Nanobody substitutions against a bacterial HicB family protein

The surface covered by this nanobody, on a bacterial HicB family protein, takes in one face of a helix, the strands beside it and the neighbouring loops. Every structure and binding effect below is a model prediction, and experiments might show something different.

Target sequence: MQTFTASITQEDKWFIAQCLEVDVSSQGKSEDEAINNLREALELYFEPPRPTMMPKIRKFEVNIGSNEATSLSAD

Starting nanobody: DVQLVESGGGLVQPGGSLRLSCAASESISDLNLVAWYRQGPGEQRELVAVIFLGGVLKYADSVKGRFTISRDNAKNMVYLLMSNLRPEDTAVYYCNRGKKPPWGQGTQVTVSS

Modelled complex:
């Protein structure tokens, strides 16, 4: 069991789950469905042969023009 | 729900080429992934290739460099182009949404001289 990170966005009635560690995404009619579909896709993606290296997620700060701009957080 | 139907199998000589087709009953652009599997005589079904949402591809080591998975959203088709075929590629080939029943009837590929 290995932990992965997803960003969730909603486009119309679809929820899109994009994995942050690898370039795999899925969609569903709810957040839970999108995550479950992403889980299934990632399990298939990592069946051998596997990628040789897992990406590392790092947080950093950026000045985004005009103050009061929306803070962007990618935990 | 989306049904996937395999076709394009046949008898081919070693070193030959063959293109399999996976026809979808509904829009394939809504599917999170489409995968090709194969099952040889007396063997378990094994993954051959996957095309994920957004176009990322994955191949089994045994077919890498010889097989190409692709899709055509306008035709609702996923293809498996098989080149430089070998006798060990003999199997029934299935397309599926990721090991999810029901499986189709599959399409037989036989590589023999």
């Amino acid at each position: 069991m290995q932990t992965f990170t997803a960003s969730i966005t909603q486009e119309d009635k679809w929820f899109i789950a994009q994995c942050l560690e690898v370039d795999v995404s899925s969609q569903g009619k709810s957040e839970d469905e999108a995550i479950n579909n992403l889980r299934e896709a990632l399990e298939l993606y990592f069946e051998p042969p596997r990628p040789t290296m897992m990406p590392k997620i790092r947080k950093f700060e950026v000045n985004i023009g005009s103050n009061e701009a929306t803070s962007l957080s990618a935990d | 729900d989306v049904q996937l139907v395999e076709s394009g199998g046949g008898l081919v000589q070693p070193g030959g080429s063959l293109r399999l087709s996976c026809a979808a009953s509904e829009s394939i652009s809504d599917l999170n992934l489409v995968a090709w599997y194969r099952q040889g005589p007396g063997e378990q079904r094994e993954l051959v290739a996957v095309i994920f949402l957004g176009g990322v591809l994955k191949y089994a080591d045994s077919v890498k460099g010889r097989f190409t998975i692709s899709r055509d959203n306008a035709k609702n088709m996923v293809y498996l182009l098989m080149s430089n075929l070998r006798p060990e590629d003999t199997a029934v080939y299935y397309c599926n949404r990721g090991k999810k029943p029901p499986w189709g009837q599959g399409t037989q590929v036989t590589v023999s001289s």

Residues are numbered sequentially along each chain, without an antibody numbering scheme. All substitutions were in the binder, and each round was built on and compared with the working design, meaning the best one so far. That was initially the starting nanobody, which could not be placed reliably on the target.

With S29Q+L53H introduced in round 1, the predicted verdict for binding was essentially no change. A larger polar residue went into CDR1 and a polar ring replaced a leucine in CDR2, but the placement stayed uncertain. Neither substitution was kept.

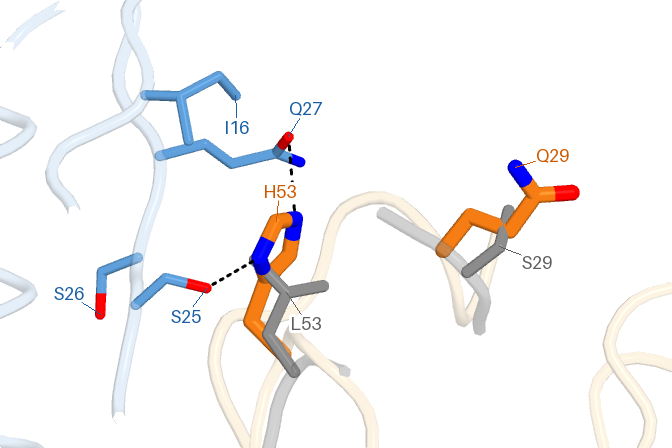
S29Q+L53H near target I16, S25, S26 and Q27, with old side chains in gray, new ones in orange and target residues in blue. Here and below, any dashes link polar atoms that lie close in one sampled model; the description keeps to bonds found in a majority of the models.

In round 2 the change was D30G+V50A, and the computed outcome for binding was a decline. Both substitutions removed side-chain bulk, from CDR1 and CDR2 respectively. With no dependable model of the complex before or after, the loss could not be traced to a contact.

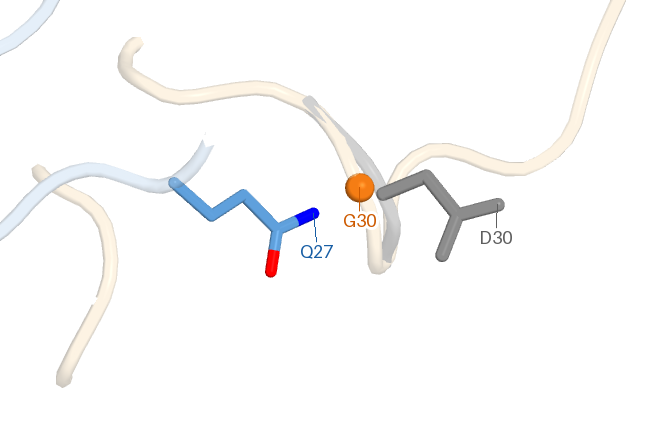
D30G with target Q27.

Bearing D30N+Y59P, the binder of round 3 was predicted to bind less strongly. Asparagine removed a charge in CDR1, while proline restricted the CDR2 backbone and removed a hydrogen-bond donor. Either might have mattered, but the binding mode was still unresolved.

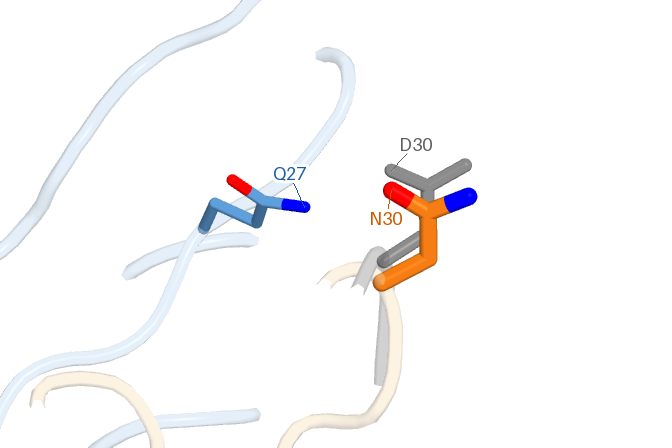
D30N with target Q27.

When N32Q+K99H was introduced in round 4, the modelled verdict was impairment. It lengthened an amide in CDR1 and swapped a CDR3 lysine for a mostly neutral ring. Again there were no trustworthy contacts to explain the result.

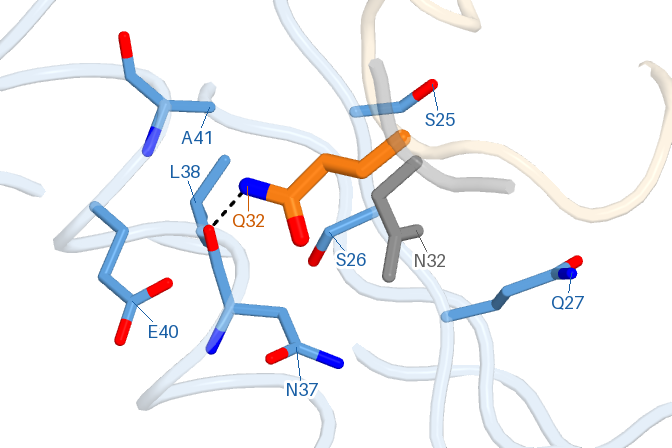
N32Q among target S25, S26, Q27, N37, L38, E40 and A41.

Round 5 made the change D30F+V56F, and predicted binding declined. Aromatic rings can bury a lot of surface, but adding these two to CDR1 and CDR2 did not settle the nanobody onto a site.

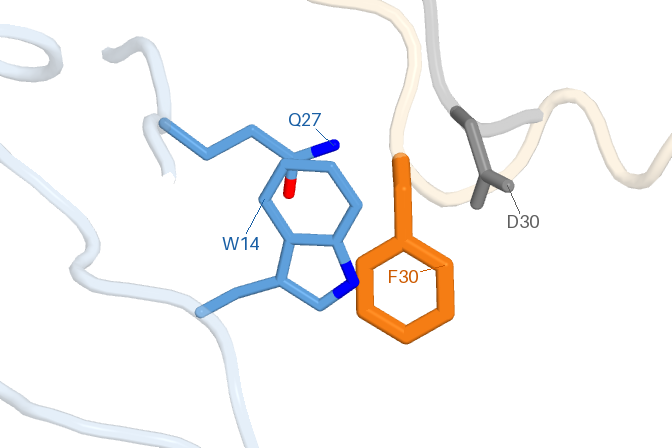
D30F with target W14 and Q27.

Carrying Y59F alone, the binder of round 6 was expected to bind about as strongly as before. Removing this CDR2 hydroxyl left the orientation uncertain, and the starting sequence remained the working design.

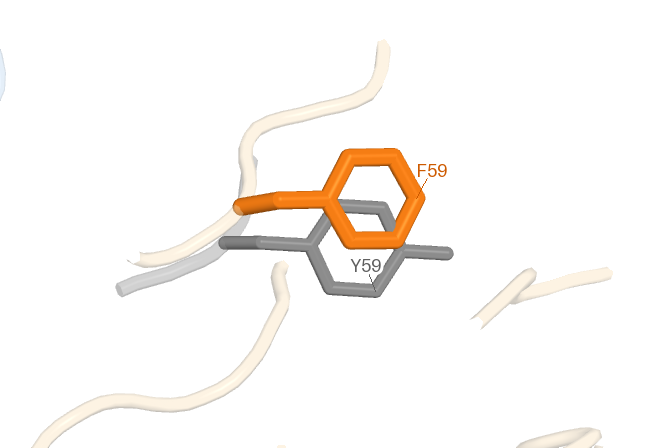
Y59F, with no target residue close enough to be drawn.

With L33H+L53Y introduced in round 7, the predicted verdict was improvement. The nanobody now had a well-defined position. In CDR1, H33 lay against the target's helix at N37, E40, A41 and L44 and hydrogen-bonded to E40. In CDR2, Y53 covered the target's strand residues I16, S25, S26 and Q27 and hydrogen-bonded to Q27.

Both new side chains offer a flat ring with polar atoms, which plausibly suited this mixed surface better than leucine, whose side chain cannot hydrogen-bond. The credit could not be divided between them, and the pair became part of the working design.

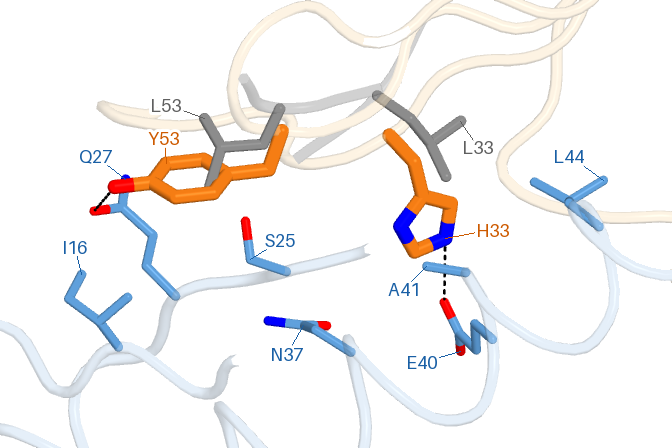
L33H+L53Y with target I16, S25, Q27, N37, E40, A41 and L44.

The change in round 8 was N32Y+Y53N, and the computed outcome was a decline. The binder's N32 had touched target S26, Q27 and N37 and bonded to the Q27 backbone, whereas Y32 touched and bonded to Q27 alone. N53 reached only target S25, albeit with a hydrogen bond. Binder D30 also lost touch with target W14, and binder K100 lost its salt bridge to target E40. The narrower coverage probably outweighed the new bonds, so the pair was dropped.

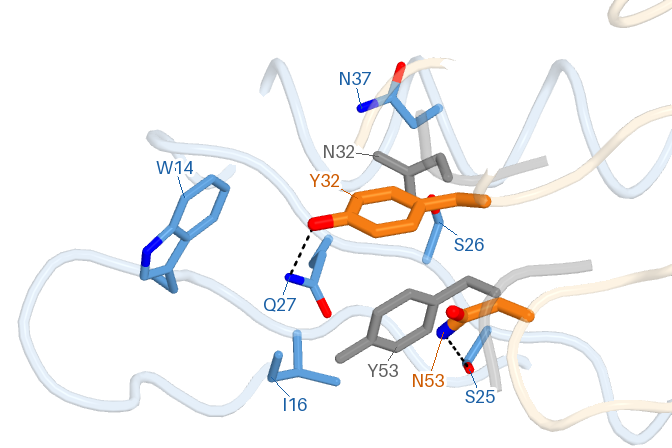
N32Y+Y53N with target W14, I16, S25, S26, Q27 and N37.

Bearing D30E+K58R, the binder of round 9 had roughly unchanged predicted strength. E30 kept the contact with target W14 and added a salt bridge to target K29. In CDR2, R58 bonded to the backbone of target L44, Y45 and E47, just as the lysine had. Salt bridges near solvent often gain little over the water they displace, which may be why the new one brought no evident benefit. The working design stayed as it was.

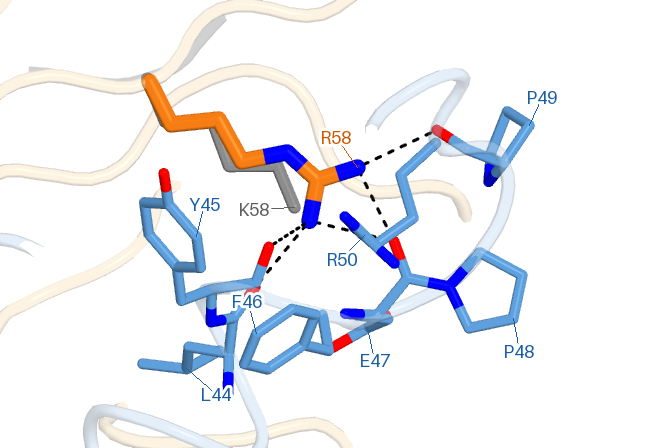
K58R beside the target segment from L44 to R50.

When S29T+Y53V was introduced in round 10, the modelled verdict was impairment. The binder's S29 had only grazed target W14, and T29 made a backbone hydrogen bond to target Q27. V53, however, touched just S25, giving up the tyrosine's spread across the target strands and its bond to Q27. As in round 8, the shorter side chain at 53 was a likely contributor, and the pair was discarded.

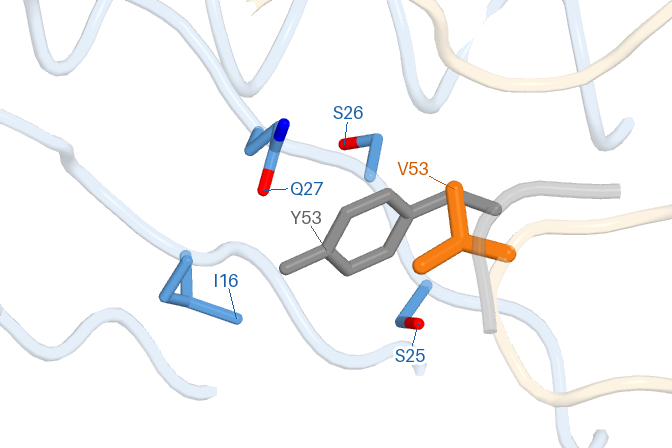
Y53V with target I16, S25, S26 and Q27.

Round 11 brought the change S29H+V56L, and the predicted outcome was an improvement. H29 rested against target W14, which serine had hardly reached, and made a backbone hydrogen bond to target Q27. In CDR2, valine's faint contact with target D23 gave way to L56 lying against target Y45. Binder D30 lost its own contact with W14.

Threonine had also made that backbone bond, so the ring contact looked like histidine's distinctive contribution. Both new side chains seemed to supply the reach needed to meet a target aromatic, and they were carried forward together.

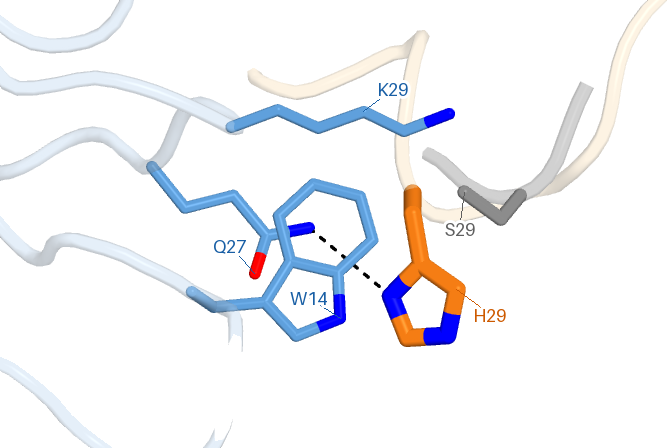
S29H with target W14, Q27 and K29.

Bearing N32L+G54N, the binder of round 12 was predicted to bind more strongly. L32 stayed against target Q27 and N37, although it gave up the S26 contact and the bond to the Q27 backbone. In CDR2, G54 had only brushed target S25, while N54 hydrogen-bonded to both the side chain and backbone of target D23. An amide is well suited to donating such bonds to an acidic loop.

CDR3 shifted too, with binder R97 and K100 settling against target E40 and K99 making a backbone bond to target E47, while binder L47 lost contact with that glutamate. The gain may therefore have been spread across the interface. Both substitutions joined the working design.

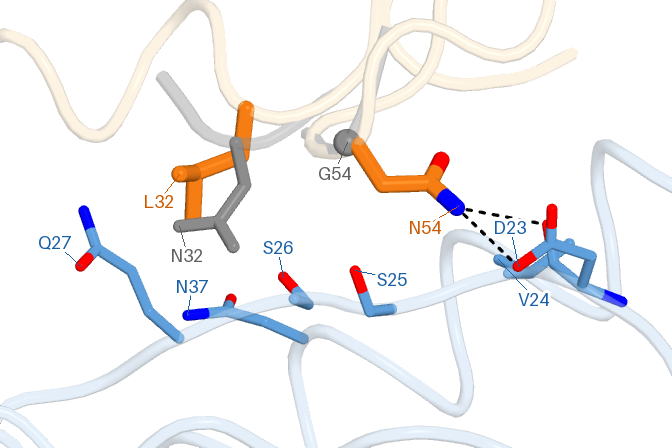
N32L+G54N with target D23, V24, S25, S26, Q27 and N37.

With F52Y+Y53Q introduced in round 13, the computed verdict was impairment. F52 in CDR2 had occupied a hydrophobic patch formed by target V24, A41, L44 and Y45. Y52 gained a bond to the Y45 backbone but lost L44. Q53 bonded to target S25 and Q27 and touched S26, yet no longer reached I16, and binder H29 came away from target W14. Extra hydrogen bonds apparently did not repay the lost packing, and the pair was not kept.

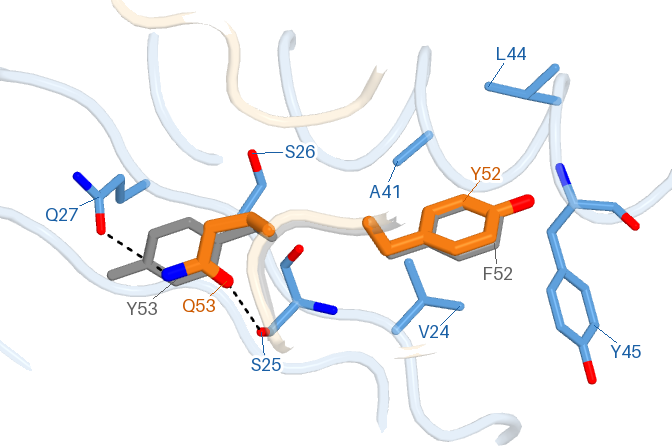
F52Y+Y53Q with target V24, S25, S26, Q27, A41, L44 and Y45.

In round 14 the change was Y53Q+R97Y, and the predicted outcome was a steep decline. The complex could no longer be modelled reliably. Besides losing the tyrosine over the strands, the binder lost R97 in CDR3, which had hydrogen-bonded to target N37 and lain against E40 in a salt bridge. Y53Q had been compatible with a defined complex in the previous round, which cast suspicion on R97Y or the combination. Both were discarded.

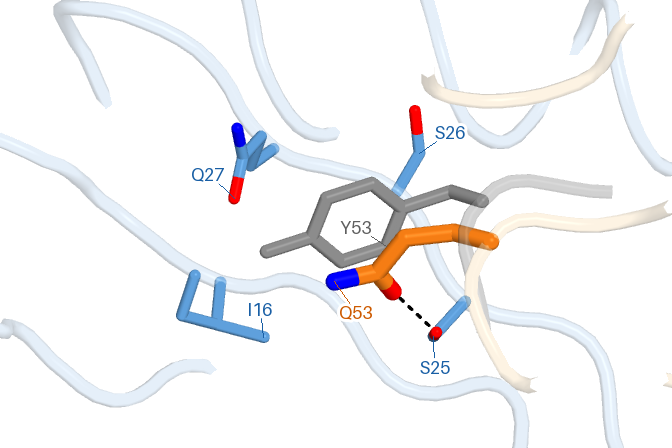
Y53Q with target I16, S25, S26 and Q27.

Bearing H33Q+F52G, the binder of round 15 was predicted to bind far less strongly, and its placement again became uncertain. H33 had bonded to target E40 and covered A41 and L44, next to the patch filled by F52. Glutamine is polar but lacks a ring, and glycine has no side chain to bury. Together they probably stripped out the centre of the interface, so the working design stood.

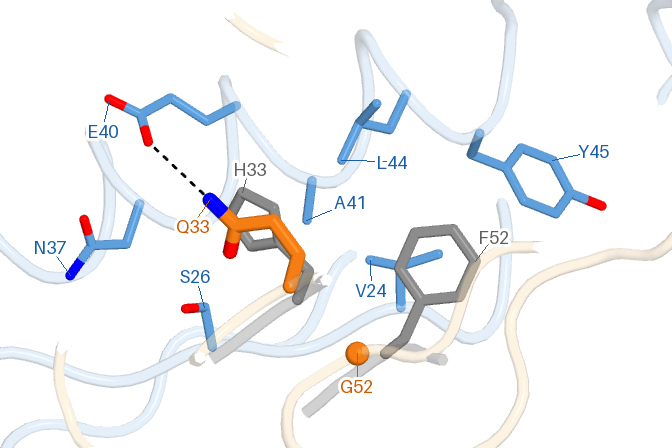
H33Q+F52G with target V24, S26, N37, E40, A41, L44 and Y45.

When A35D+R97K was introduced in round 16, the modelled verdict was severe impairment. No dependable complex remained, and the pair was dropped. The binder's small A35, at the end of CDR1, had sat against target L44, where a buried carboxylate would be costly. Lysine kept the positive charge at 97 but lacks arginine's broad group for engaging target N37 and E40 together. Either substitution could have accounted for the loss.

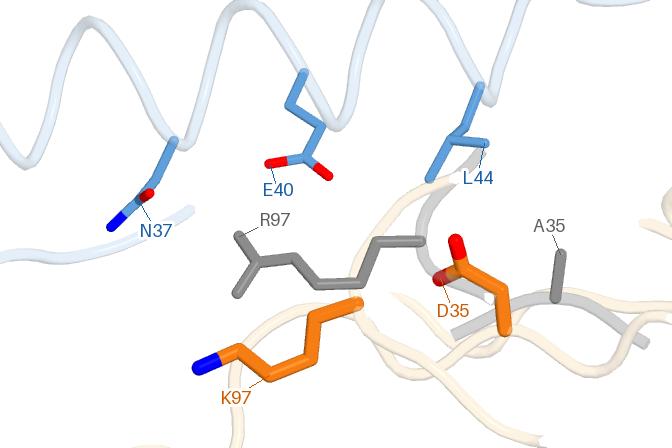
A35D+R97K with target N37, E40 and L44.

Round 17 made the single change K58W, and the predicted outcome was an improvement. At this stage K58 had been bonding to the backbone of target Y45, E47 and P49 and touching P49. Tryptophan gave up those bonds and lay against target P48 and R50, while the binder's framework L47 also gained contact with P48.

Aromatic rings pair well with proline rings and arginine side chains. Since arginine at 58 had merely reproduced lysine's bonds in round 9, this loop seemed to reward a broad ring more than a positive hydrogen-bond donor. Here the gain belonged to one substitution, and it entered the working design.

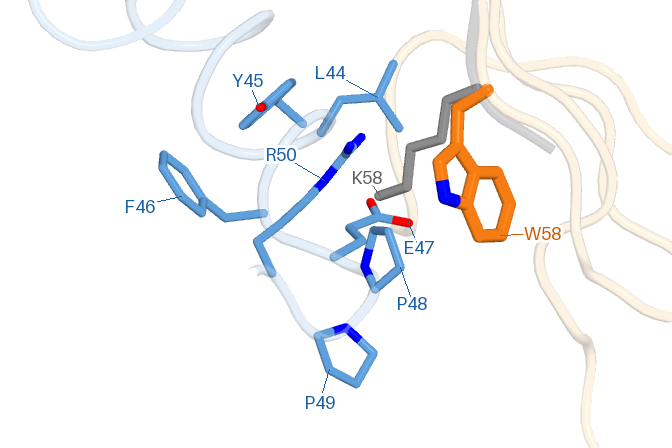
K58W beside the target segment from L44 to R50.

Bearing N54G+R97A, the binder of round 18 was expected to bind much less strongly. G54 lost the bonds to target D23 and only skimmed S25, while A97 scarcely reached target E40 and made neither the salt bridge nor the bond to N37. Binder L47 and W58 also left target P48, and F52 left target V24. Removing polar anchors on both sides seemed to loosen the hydrophobic contacts as well, and neither substitution was kept.

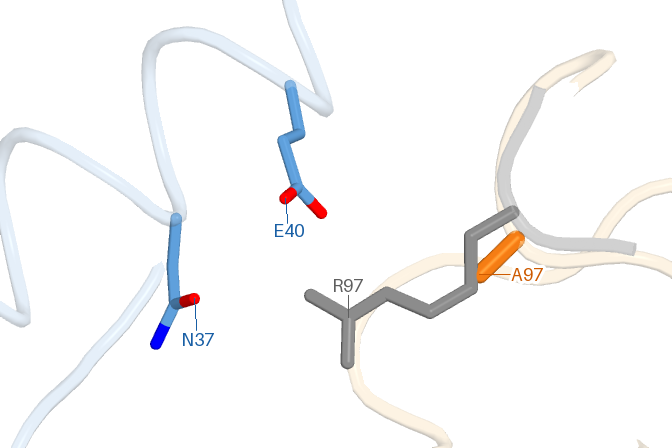
R97A with target N37 and E40.

With R97E+G98S introduced in round 19, the predicted verdict was a large impairment. E97 put a negative charge close to target E40, presumably turning attraction into repulsion. S98 pressed against E40, where glycine had only lightly touched target L44 and E47. Binder L47 and W58 slipped from target P48 to E47 and P49 respectively, and H29 lost target W14. This pair was dropped too.

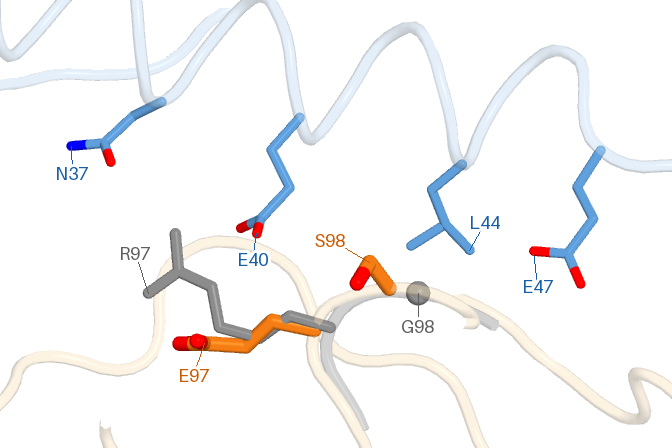
R97E+G98S with target N37, E40, L44 and E47.

The best design overall was the one from round 17, carrying S29H+N32L+L33H+L53Y+G54N+V56L+K58W. It had a confidently modelled interface and was predicted to bind far better than the starting nanobody.

Final nanobody: DVQLVESGGGLVQPGGSLRLSCAASESIHDLLHVAWYRQGPGEQRELVAVIFYNGLLWYADSVKGRFTISRDNAKNMVYLLMSNLRPEDTAVYYCNRGKKPPWGQGTQVTVSS

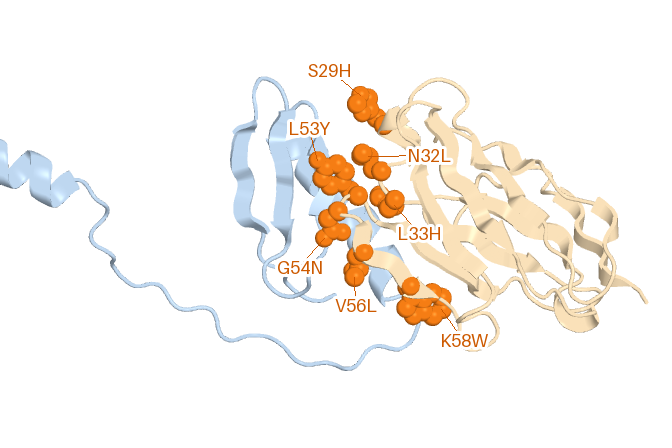
The whole final complex, with the target in pale blue, the binder in pale orange and side chains that differ from the start as orange spheres.

For this target, the predictions favored a hydrophobic centre with well-placed polar groups around it. The binder's F52 filled the patch of target V24, A41, L44 and Y45, supported by A35 and V50 against L44 and by L56 against Y45. Rings with polar atoms suited binder positions 33 and 53, with histidine on the helix and tyrosine across the strands, and L32 touched both regions. At the edges, the favored choices were histidine at 29 against target W14 and tryptophan at 58 against target P48 and R50.

The polar anchors in the models were binder R97, K100 and H33 around target E40, binder N54 at target D23, and binder K99 and framework Y37 at target E47. Every design that replaced R97 was predicted to be far worse, although each carried a second substitution. With the same caution about paired changes, the predictions argued against an acid facing target E40 or L44, smaller side chains at binder positions 52 and 53, and giving up ring packing in the centre or over the strands for extra hydrogen bonds.